# Reading a Minibinder on a DksA/TraR Zinc Finger Protein

The target is a zinc finger DksA/TraR C4-type domain-containing protein from Candidatus Jorgensenbacteria, and the sequence shown may be only one domain of it. The binder is a minibinder of 83 residues. Every structure and binding effect described here is computed, not measured at the bench.

Target sequence: MKKEEQKKLEEQLRSQEKKTKEQLQHFKEGLDFGNDTDHLEEKADETEEFGTWIGLKRILEHQLDRIRHALAKIGVGSYGHCERCGKEIEPALLDIDPESALCMSCKKKEGKKR

Starting binder sequence: QSMKEEFFEAARRLAERYGVSPDEVEELIEKLRSADGKDDLEFFEAMFNRMLKLIEEADSVEMERFYEQFAKAMVDIIIKHKQ

A model of the two together, with the target as the first chain:
């Protein structure tokens, strides 16, 4: 991978990390309703709304974990290499999913979690 | 501009970025309009639950990434409207 392309992706990843952290903080503040915890908790126990908020939080947490993993790979020099097969990850895949730890072929084998 | 319209605009913008067809995004929007009910929180819940199913059913990296980014955009819109 060219150094300039990796630097662009790194800047994108750091921007996304900051954004995702801010979203989780606002989400955490919304779930930590010091004065209104009874209302949300009661509603969530009996409705799909609690499941919706937990599902959203898990998406954000998963995304943050993937971003941090990709940034760690940049730090050790392994970014852009598939963790399962070692081959270079397709640039087109990194353009749409800069957090990918797997090449397209290995993503199909692993399913959607990676 | 209403929260609902901001969701729809976000979906269209992200669909264009990730190559989701105009027909697919408008079908999504039409399904989300049918959840238009009582208040903004119930509308958000209906949209998000539909999106969770679409993530499970996504059969391409582009579609999976589109839904993930749409979920993140929905978070931003909800936070904006809660202030």
């Amino acid at each position: 991978m060219k150094k300039e392309e990796q630097k662009k992706l790194e800047e994108q990843l750091r921007s996304q990390e900051k954004k995702t952290k801010e979203q989780l903080q606002h989400f955490k503040e919304g779930l930590d309703f010091g004065n209104d915890t009874d209302h949300l908790e009661e509603k969530a126990d009996e409705t799909e709304e609690f499941g919706t908020w937990i599902g959203l939080k898990r998406i954000l947490e998963h995304q943050l974990d993937r971003i941090r993993h990709a940034l760690a790979k940049i730090g050790v020099g392994s970014y852009g290499h598939c963790e399962r097969c070692g081959k270079e990850i397709e640039p087109a895949l990194l353009d749409i999913d800069p957090e990918s730890a797997l090449c397209m072929s290995c993503k199909k084998k692993e399913g959607k979690k990676r | 501009q209403s929260m609902k319209e901001e969701f729809f605009e976000a979906a269209r913008r992200l669909a264009e970025r990730y190559g989701v067809s105009p027909d697919e995004v408008e079908e999504l929007i039409e399904k989300l309009r049918s959840a238009d009910g009582k208040d903004d929180l119930e509308f958000f819940e209906a949209m998000f639950n539909r999106m969770l199913k679409l993530i499970e059913e996504a059969d391409s990296v582009e579609m999976e990434r589109f839904y993930e980014q749409f979920a993140k955009a929905m978070v931003d819109i909800i936070i904006k409207h809660k202030q």

How does the starting design sit? Mostly through its helices 3 and 4. On helix 3, the binder's L41 and F44 lie against the target's W53, while F48 meets T52, G55, L56 and I59. On helix 4, the binder's R65 pairs with the target's D97 and E99, K72 reaches Q16, T20 and Q23, and D76 pairs with K19. Which of these places can change? Each mutant below is compared with the template, the best design so far.

## Acidic residues on helices 3 and 4

What happens with E45M + D76N? On the binder's helix 3, E45 rests on the target's E49 and T52, with its negative charge close to E49's. On helix 4, D76 forms a salt bridge with K19 and a hydrogen bond to Q23.

Prediction: the mutant is far inferior by the score, and the template stays. The model finds no reliable placement for the binder, so there are no new contacts to read. Losing the charge that pairs with K19 is a plausible cause, but the two substitutions are not separated.

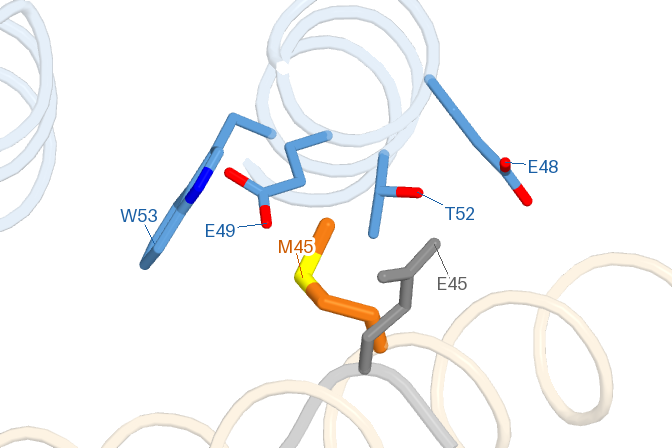
Close-up of E45M with the target's E48, E49, T52 and W53; the old side chain is gray, the new one orange and the target's residues blue. Each close-up shows one of several predicted models, with close polar atoms joined by dashes; only those that persist from model to model count as bonds in the text.

Does M51F + E64Q matter? Neither M51, on helix 3, nor E64, on helix 4, has a steady contact with the target.

Prediction: the modelled interaction is about as strong as before, and the template is kept. F51 still finds no partner, and Q64 only grazes the target's G111. Elsewhere, the binder's E68 gains a salt bridge with the target's R66. Little changes at the substituted positions, which fits the flat result.

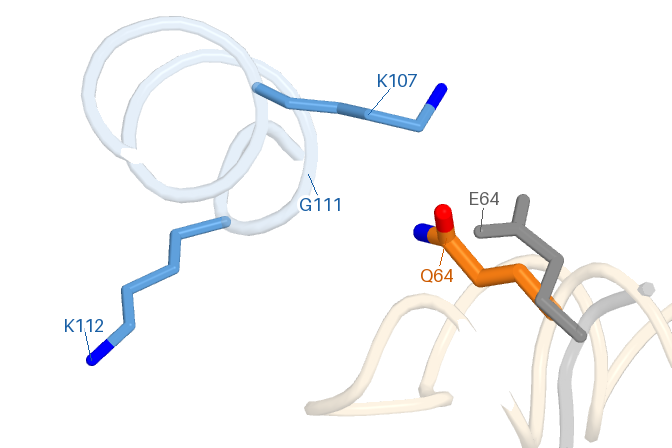
Close-up of E64Q with the target's K107, G111 and K112.

Can helix 3 take a proline while D76 grows longer, in E56P + D76E? E56 makes a backbone hydrogen bond to the target's K112, and D76 holds K19 and Q23 as before.

Prediction: the mutant is expected to bind much worse, so the template is unchanged. Again the binder has no trustworthy position in the model. Proline often disrupts helices, and glutamate keeps the charge of D76 but is longer; either could be responsible.

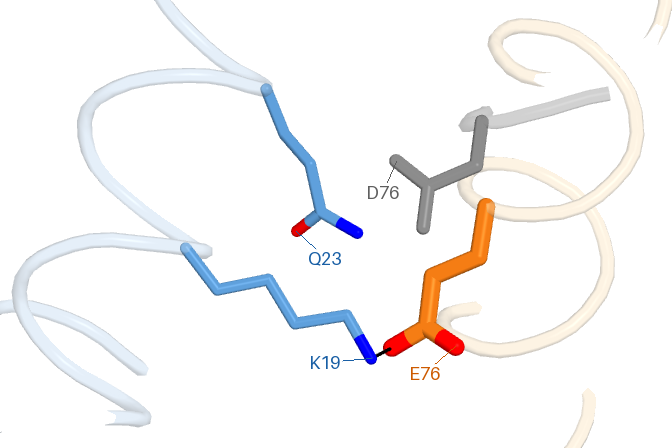
Close-up of D76E with the target's K19 and Q23.

## The end of helix 3 and the face of helix 4

What does an aromatic ring do near the end of helix 3, in I55Y? The template's I55 makes only slight contact with the target's I59 and K112.

Prediction: the modelled interaction gets much stronger, and this mutant becomes the template. Y55 now makes a backbone hydrogen bond to K112, and E68 gains a salt bridge with the target's R66. The larger, aromatic side chain may suit this edge better, though these contacts alone do not explain so large a gain.

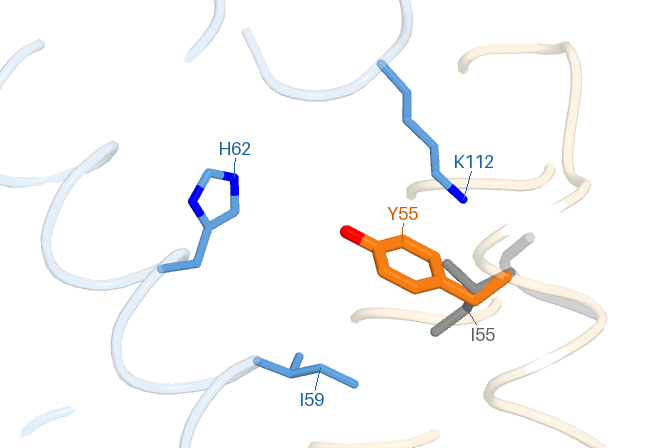
Close-up of I55Y with the target's I59, H62 and K112.

Would another positive charge on helix 4 help, as in Q69R? Q69 lightly touches the target's Q16 and Q63.

Prediction: the mutant is inferior by the score, and the template holds. R69 does form a salt bridge with the target's E99. Yet the binder's R65 loses its own salt bridge with E99 and its contacts with I96, while A58 gains a backbone hydrogen bond to K112. Probably the two arginines compete for the same acid, so the new bond replaces an old one.

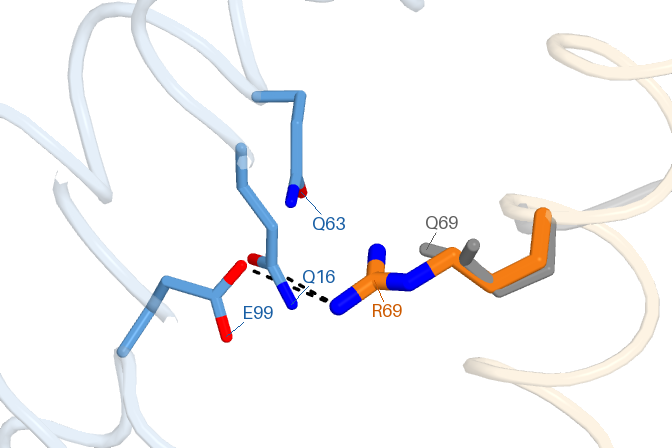
Close-up of Q69R with the target's Q16, Q63 and E99.

What of L41H + D76R? L41, on helix 3, packs against the target's F33 and W53; D76 still pairs with K19 and bonds to Q23.

Prediction: binding is expected to be much worse, and the template remains. No dependable pose emerges. Arginine at 76 would place positive charge near K19, a likely repulsion, while histidine is more polar than the leucine it replaces. The pair leaves the blame shared.

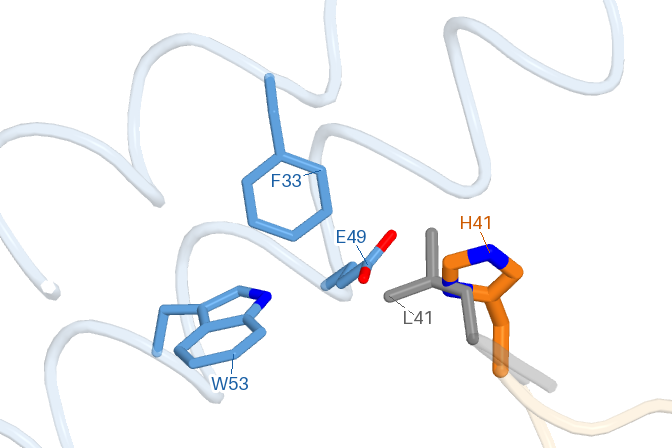
Close-up of L41H with the target's F33, E49 and W53.

## The tryptophan patch and the middle of helix 4

Can larger rings serve at two sites, in F44W + R65Y? F44, on helix 3, packs on the target's W53 and L56. R65, on helix 4, has salt bridges with D97 and E99 and bonds to the backbone of I96, despite the like charge of R66 nearby.

Prediction: by the score this mutant is far inferior, so the template stands. W44 keeps both of its partners. Y65 touches L93, D97 and K107 but has no salt bridge, and the binder's V61 and E62 lose packing on L93, M104 and I96. The missing positive charge beside two acids is a reasonable suspect, not a proven one.

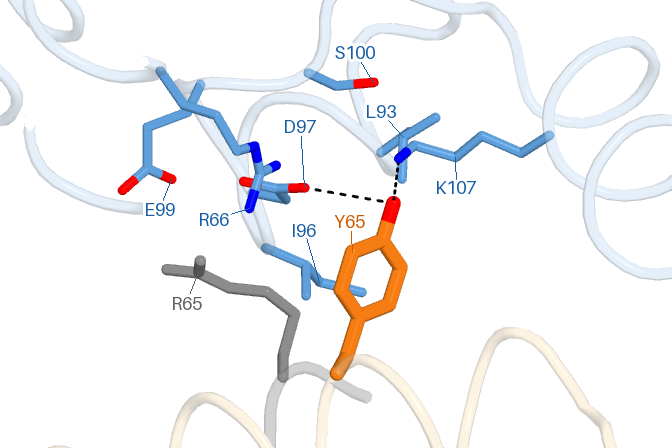
Close-up of R65Y with the target's R66, L93, I96, D97, E99, S100 and K107.

Is a greasier stretch of helix 4 welcome, as in E68M + Q69L? E68 has a salt bridge with the target's R66, and Q69 brushes Q16 and Q63.

Prediction: the modelled interaction gets weaker, and the template is retained. M68 packs on Q63, L69 has no steady partner, and the binder's Y18 and V61 lose contacts with I96 and K107. The contacts do not show which substitution costs more.

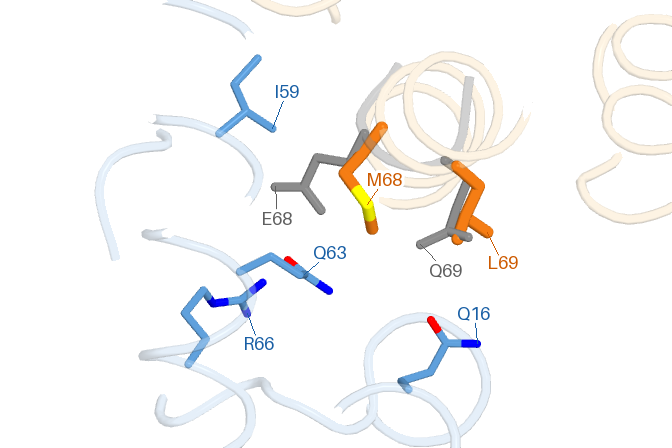
Close-up of E68M and Q69L with the target's Q16, I59, Q63 and R66.

And K72Y + I79H, further along the same helix? K72 bonds to the target's Q16, T20 and Q23 and packs along Q23, L60 and Q63. I79 packs on H26.

Prediction: the mutant is expected to bind much worse, and the template does not move. Oddly, Y72 still touches all five of those residues, though it loses the hydrogen bond to Q16, and H79 still packs on H26. The contacts do not account for so large a drop.

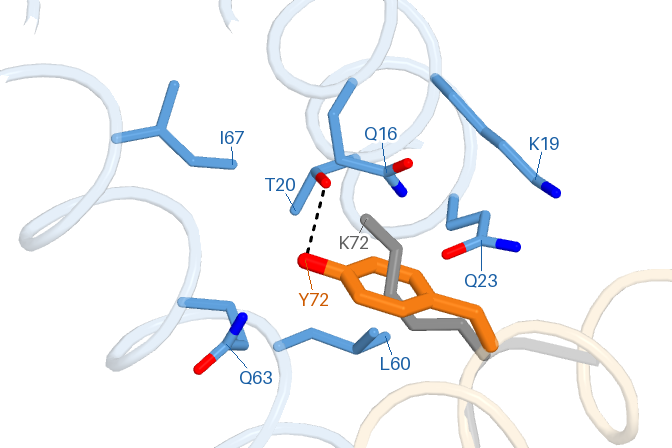
Close-up of K72Y with the target's Q16, K19, T20, Q23, L60, Q63 and I67.

What if position 68 becomes aromatic, in E68F + A71I? E68 holds its salt bridge with R66, and A71 packs on the target's I59.

Prediction: this mutant is superior by the score and becomes the template. F68 packs on I59 and Q63 in place of the salt bridge, while I71 only skims L56 and I59. Nonpolar surface against I59 likely helps, but the two substitutions arrive together.

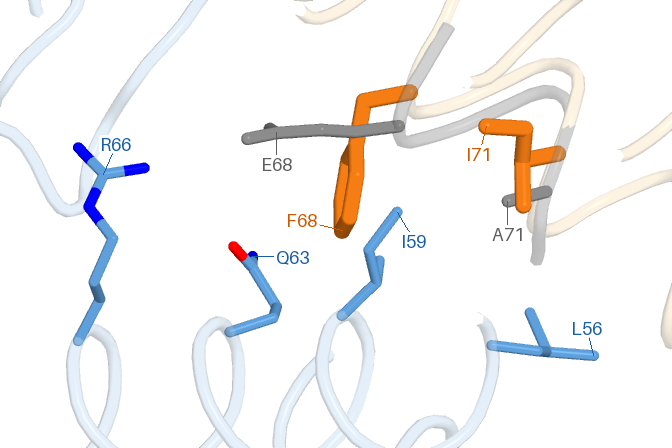
Close-up of E68F and A71I with the target's L56, I59, Q63 and R66.

## Around W53 and the acidic loop

Does a hydroxyl fit near W53, in F44Y + E56R? F44 packs on the target's W53 and L56, and E56 just reaches K112.

Prediction: the score barely shifts, and the template stays in place. Y44 touches F33 and W53 only lightly, and R56 grazes G55. The binder's F48 gains W53 but loses I59. Small gains and losses may cancel.

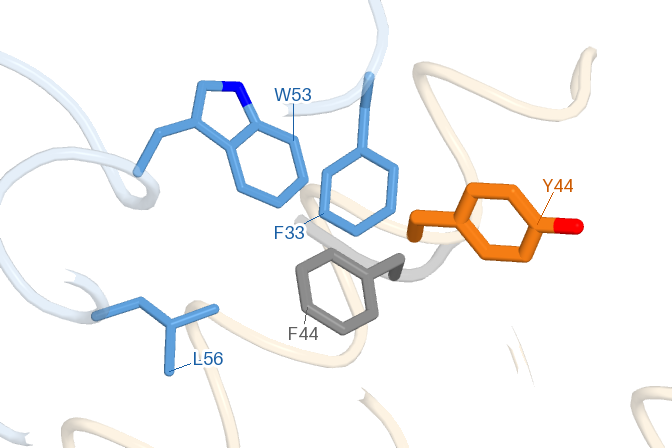
Close-up of F44Y with the target's F33, W53 and L56.

Can histidine replace arginine beside the acidic loop, in R65H + V75I? R65 still has its salt bridges with D97 and E99, and V75 packs on the target's Q23 and L56.

Prediction: the modelled interaction gets much weaker, so the template is kept. H65 retains the bond to I96's backbone but has neither salt bridge; I75 adds contact with L60. Histidine is often uncharged near neutral pH, which may matter here, though V75I is not ruled out.

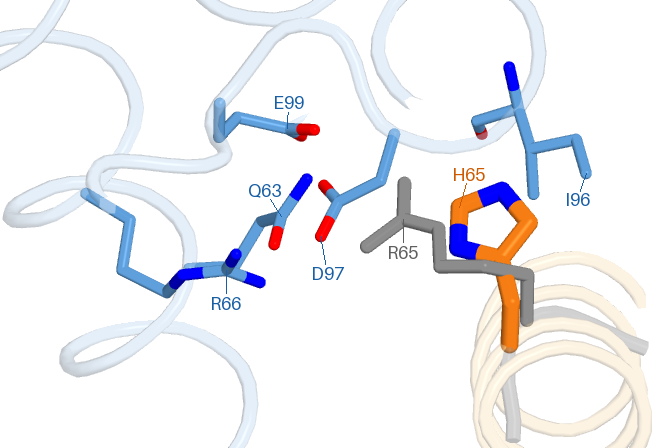
Close-up of R65H with the target's Q63, R66, I96, D97 and E99.

What about a tryptophan on helix 3, E45W? E45 packs on E49 and T52, its charge near E49's.

Prediction: binding is expected to be about equal, and the template carries on. W45 spreads over the target's F33, E49, T52 and W53, but the binder's F44 loses W53 and L56. The bulky ring may simply trade one set of contacts for another.

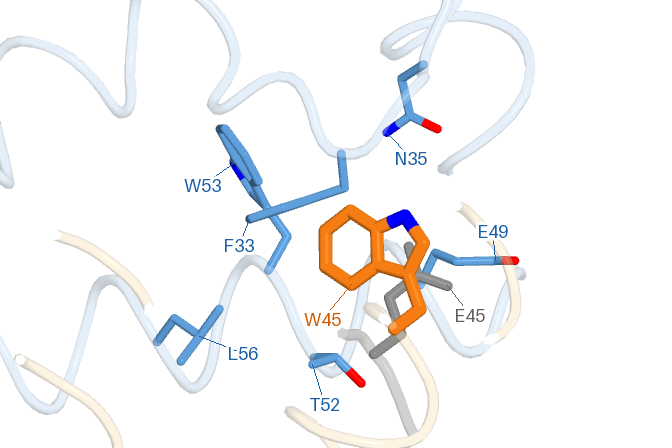
Close-up of E45W with the target's F33, N35, E49, T52, W53 and L56.

And the same ring further along, E57W? E57 makes only a faint contact with the target's K112.

Prediction: the mutant and the template are level by the score, and the template stays. W57 has no steady contact, so its size gains nothing visible.

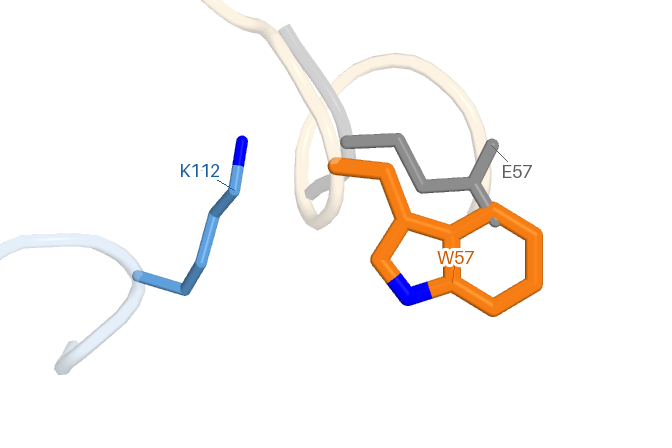
Close-up of E57W with the target's K112.

## The hydrophobic row and the charged pairs

Can a flexible side chain replace a ring while a lysine loses its charge, in F48M + K72Q? F48 packs on the target's T52, G55, L56 and I59; K72 bonds to Q16, T20 and Q23.

Prediction: the mutant is predicted to bind better and becomes the template. M48 packs on T52, W53 and L56. Q72 bonds to T20 and Q23 and packs on Q23. The binder's N49 and L52 gain packing on T52, although F44 loses W53 and L56. Uncharged, polar glutamine plausibly suits the polar T20 and Q23, but neither substitution is tested alone.

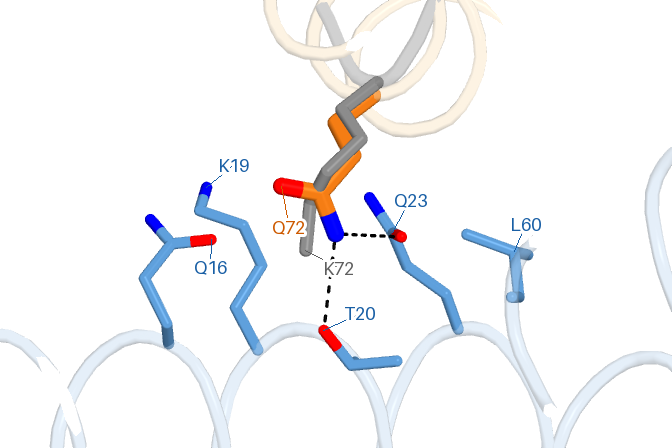
Close-up of K72Q with the target's Q16, K19, T20, Q23 and L60.

What does L41R + R65K do? L41 now lies lightly against the target's G34 and E49, and R65 pairs with D97 and E99.

Prediction: there is no clear difference by the score, so the template is unchanged. R41 packs on F33, and K65 keeps both salt bridges. Conserved positive charge at 65 fits this result.

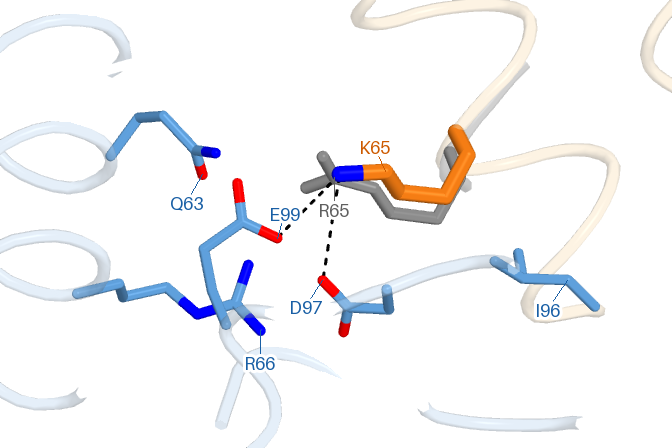
Close-up of R65K, made alongside L41R, with the target's Q63, R66, I96, D97 and E99.

Does R65K alone behave the same way? R65 has the same partners, including its bond to the backbone of I96.

Prediction: the modelled interaction is again about as strong, and the template stays. K65 loses that backbone bond but packs on I96 and D97 and holds both acids. Charge appears to matter more than the exact side chain.

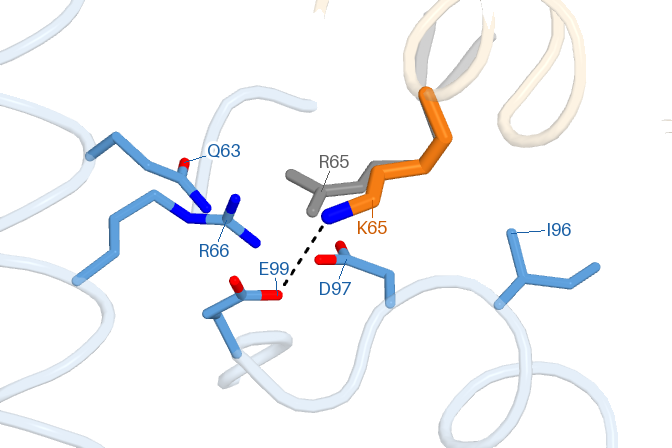
Close-up of R65K alone with the target's Q63, R66, I96, D97 and E99.

The overall best is therefore the template carrying I55Y + E68F + A71I + F48M + K72Q. It is predicted to bind much better than the starting design, with a confident modelled interface.

Final binder sequence: QSMKEEFFEAARRLAERYGVSPDEVEELIEKLRSADGKDDLEFFEAMMNRMLKLYEEADSVEMERFYFQFIQAMVDIIIKHKQ

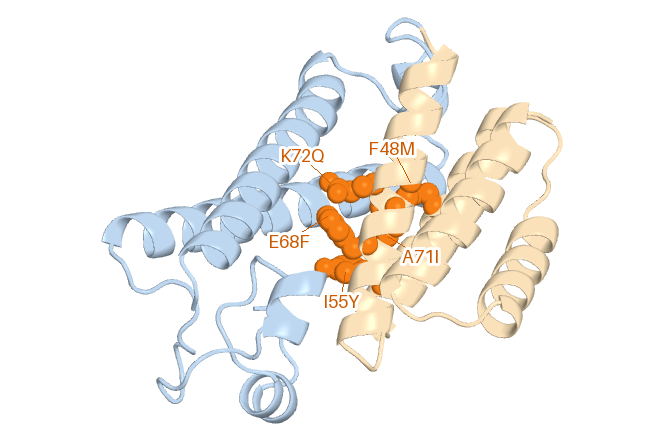
The whole final complex, with the target in pale blue, the binder in pale orange and the side chains that differ from the start as orange spheres.

## What this target wants from a binder

The predictions favor a binder whose helices 3 and 4 carry the interface. Position 55 has the clearest lesson: tyrosine alone brings a large gain. Position 68 seems to prefer a large aromatic side chain near the target's I59 and Q63, since phenylalanine does well there and methionine does not, though both have company.

At 65, keep a positive charge for D97 and E99. Lysine works alone, while tyrosine and histidine appear only in much weaker pairs. Avoid adding a second arginine at 69, where it disturbs the first.

Keep aspartate at 76, facing K19 and Q23. Asparagine, glutamate and arginine each appear in a failed prediction, always with a partner, so the suspicion is strong but unproven. At 72, glutamine looks suitable and tyrosine doubtful, again only from paired substitutions.

Along the row near T52, W53 and L56, methionine at 48 is compatible with a better design. Position 45 tolerates tryptophan without benefit, and so does 57, at the edge. More contact, then, is not always a better prediction: ask also what the neighbors lose.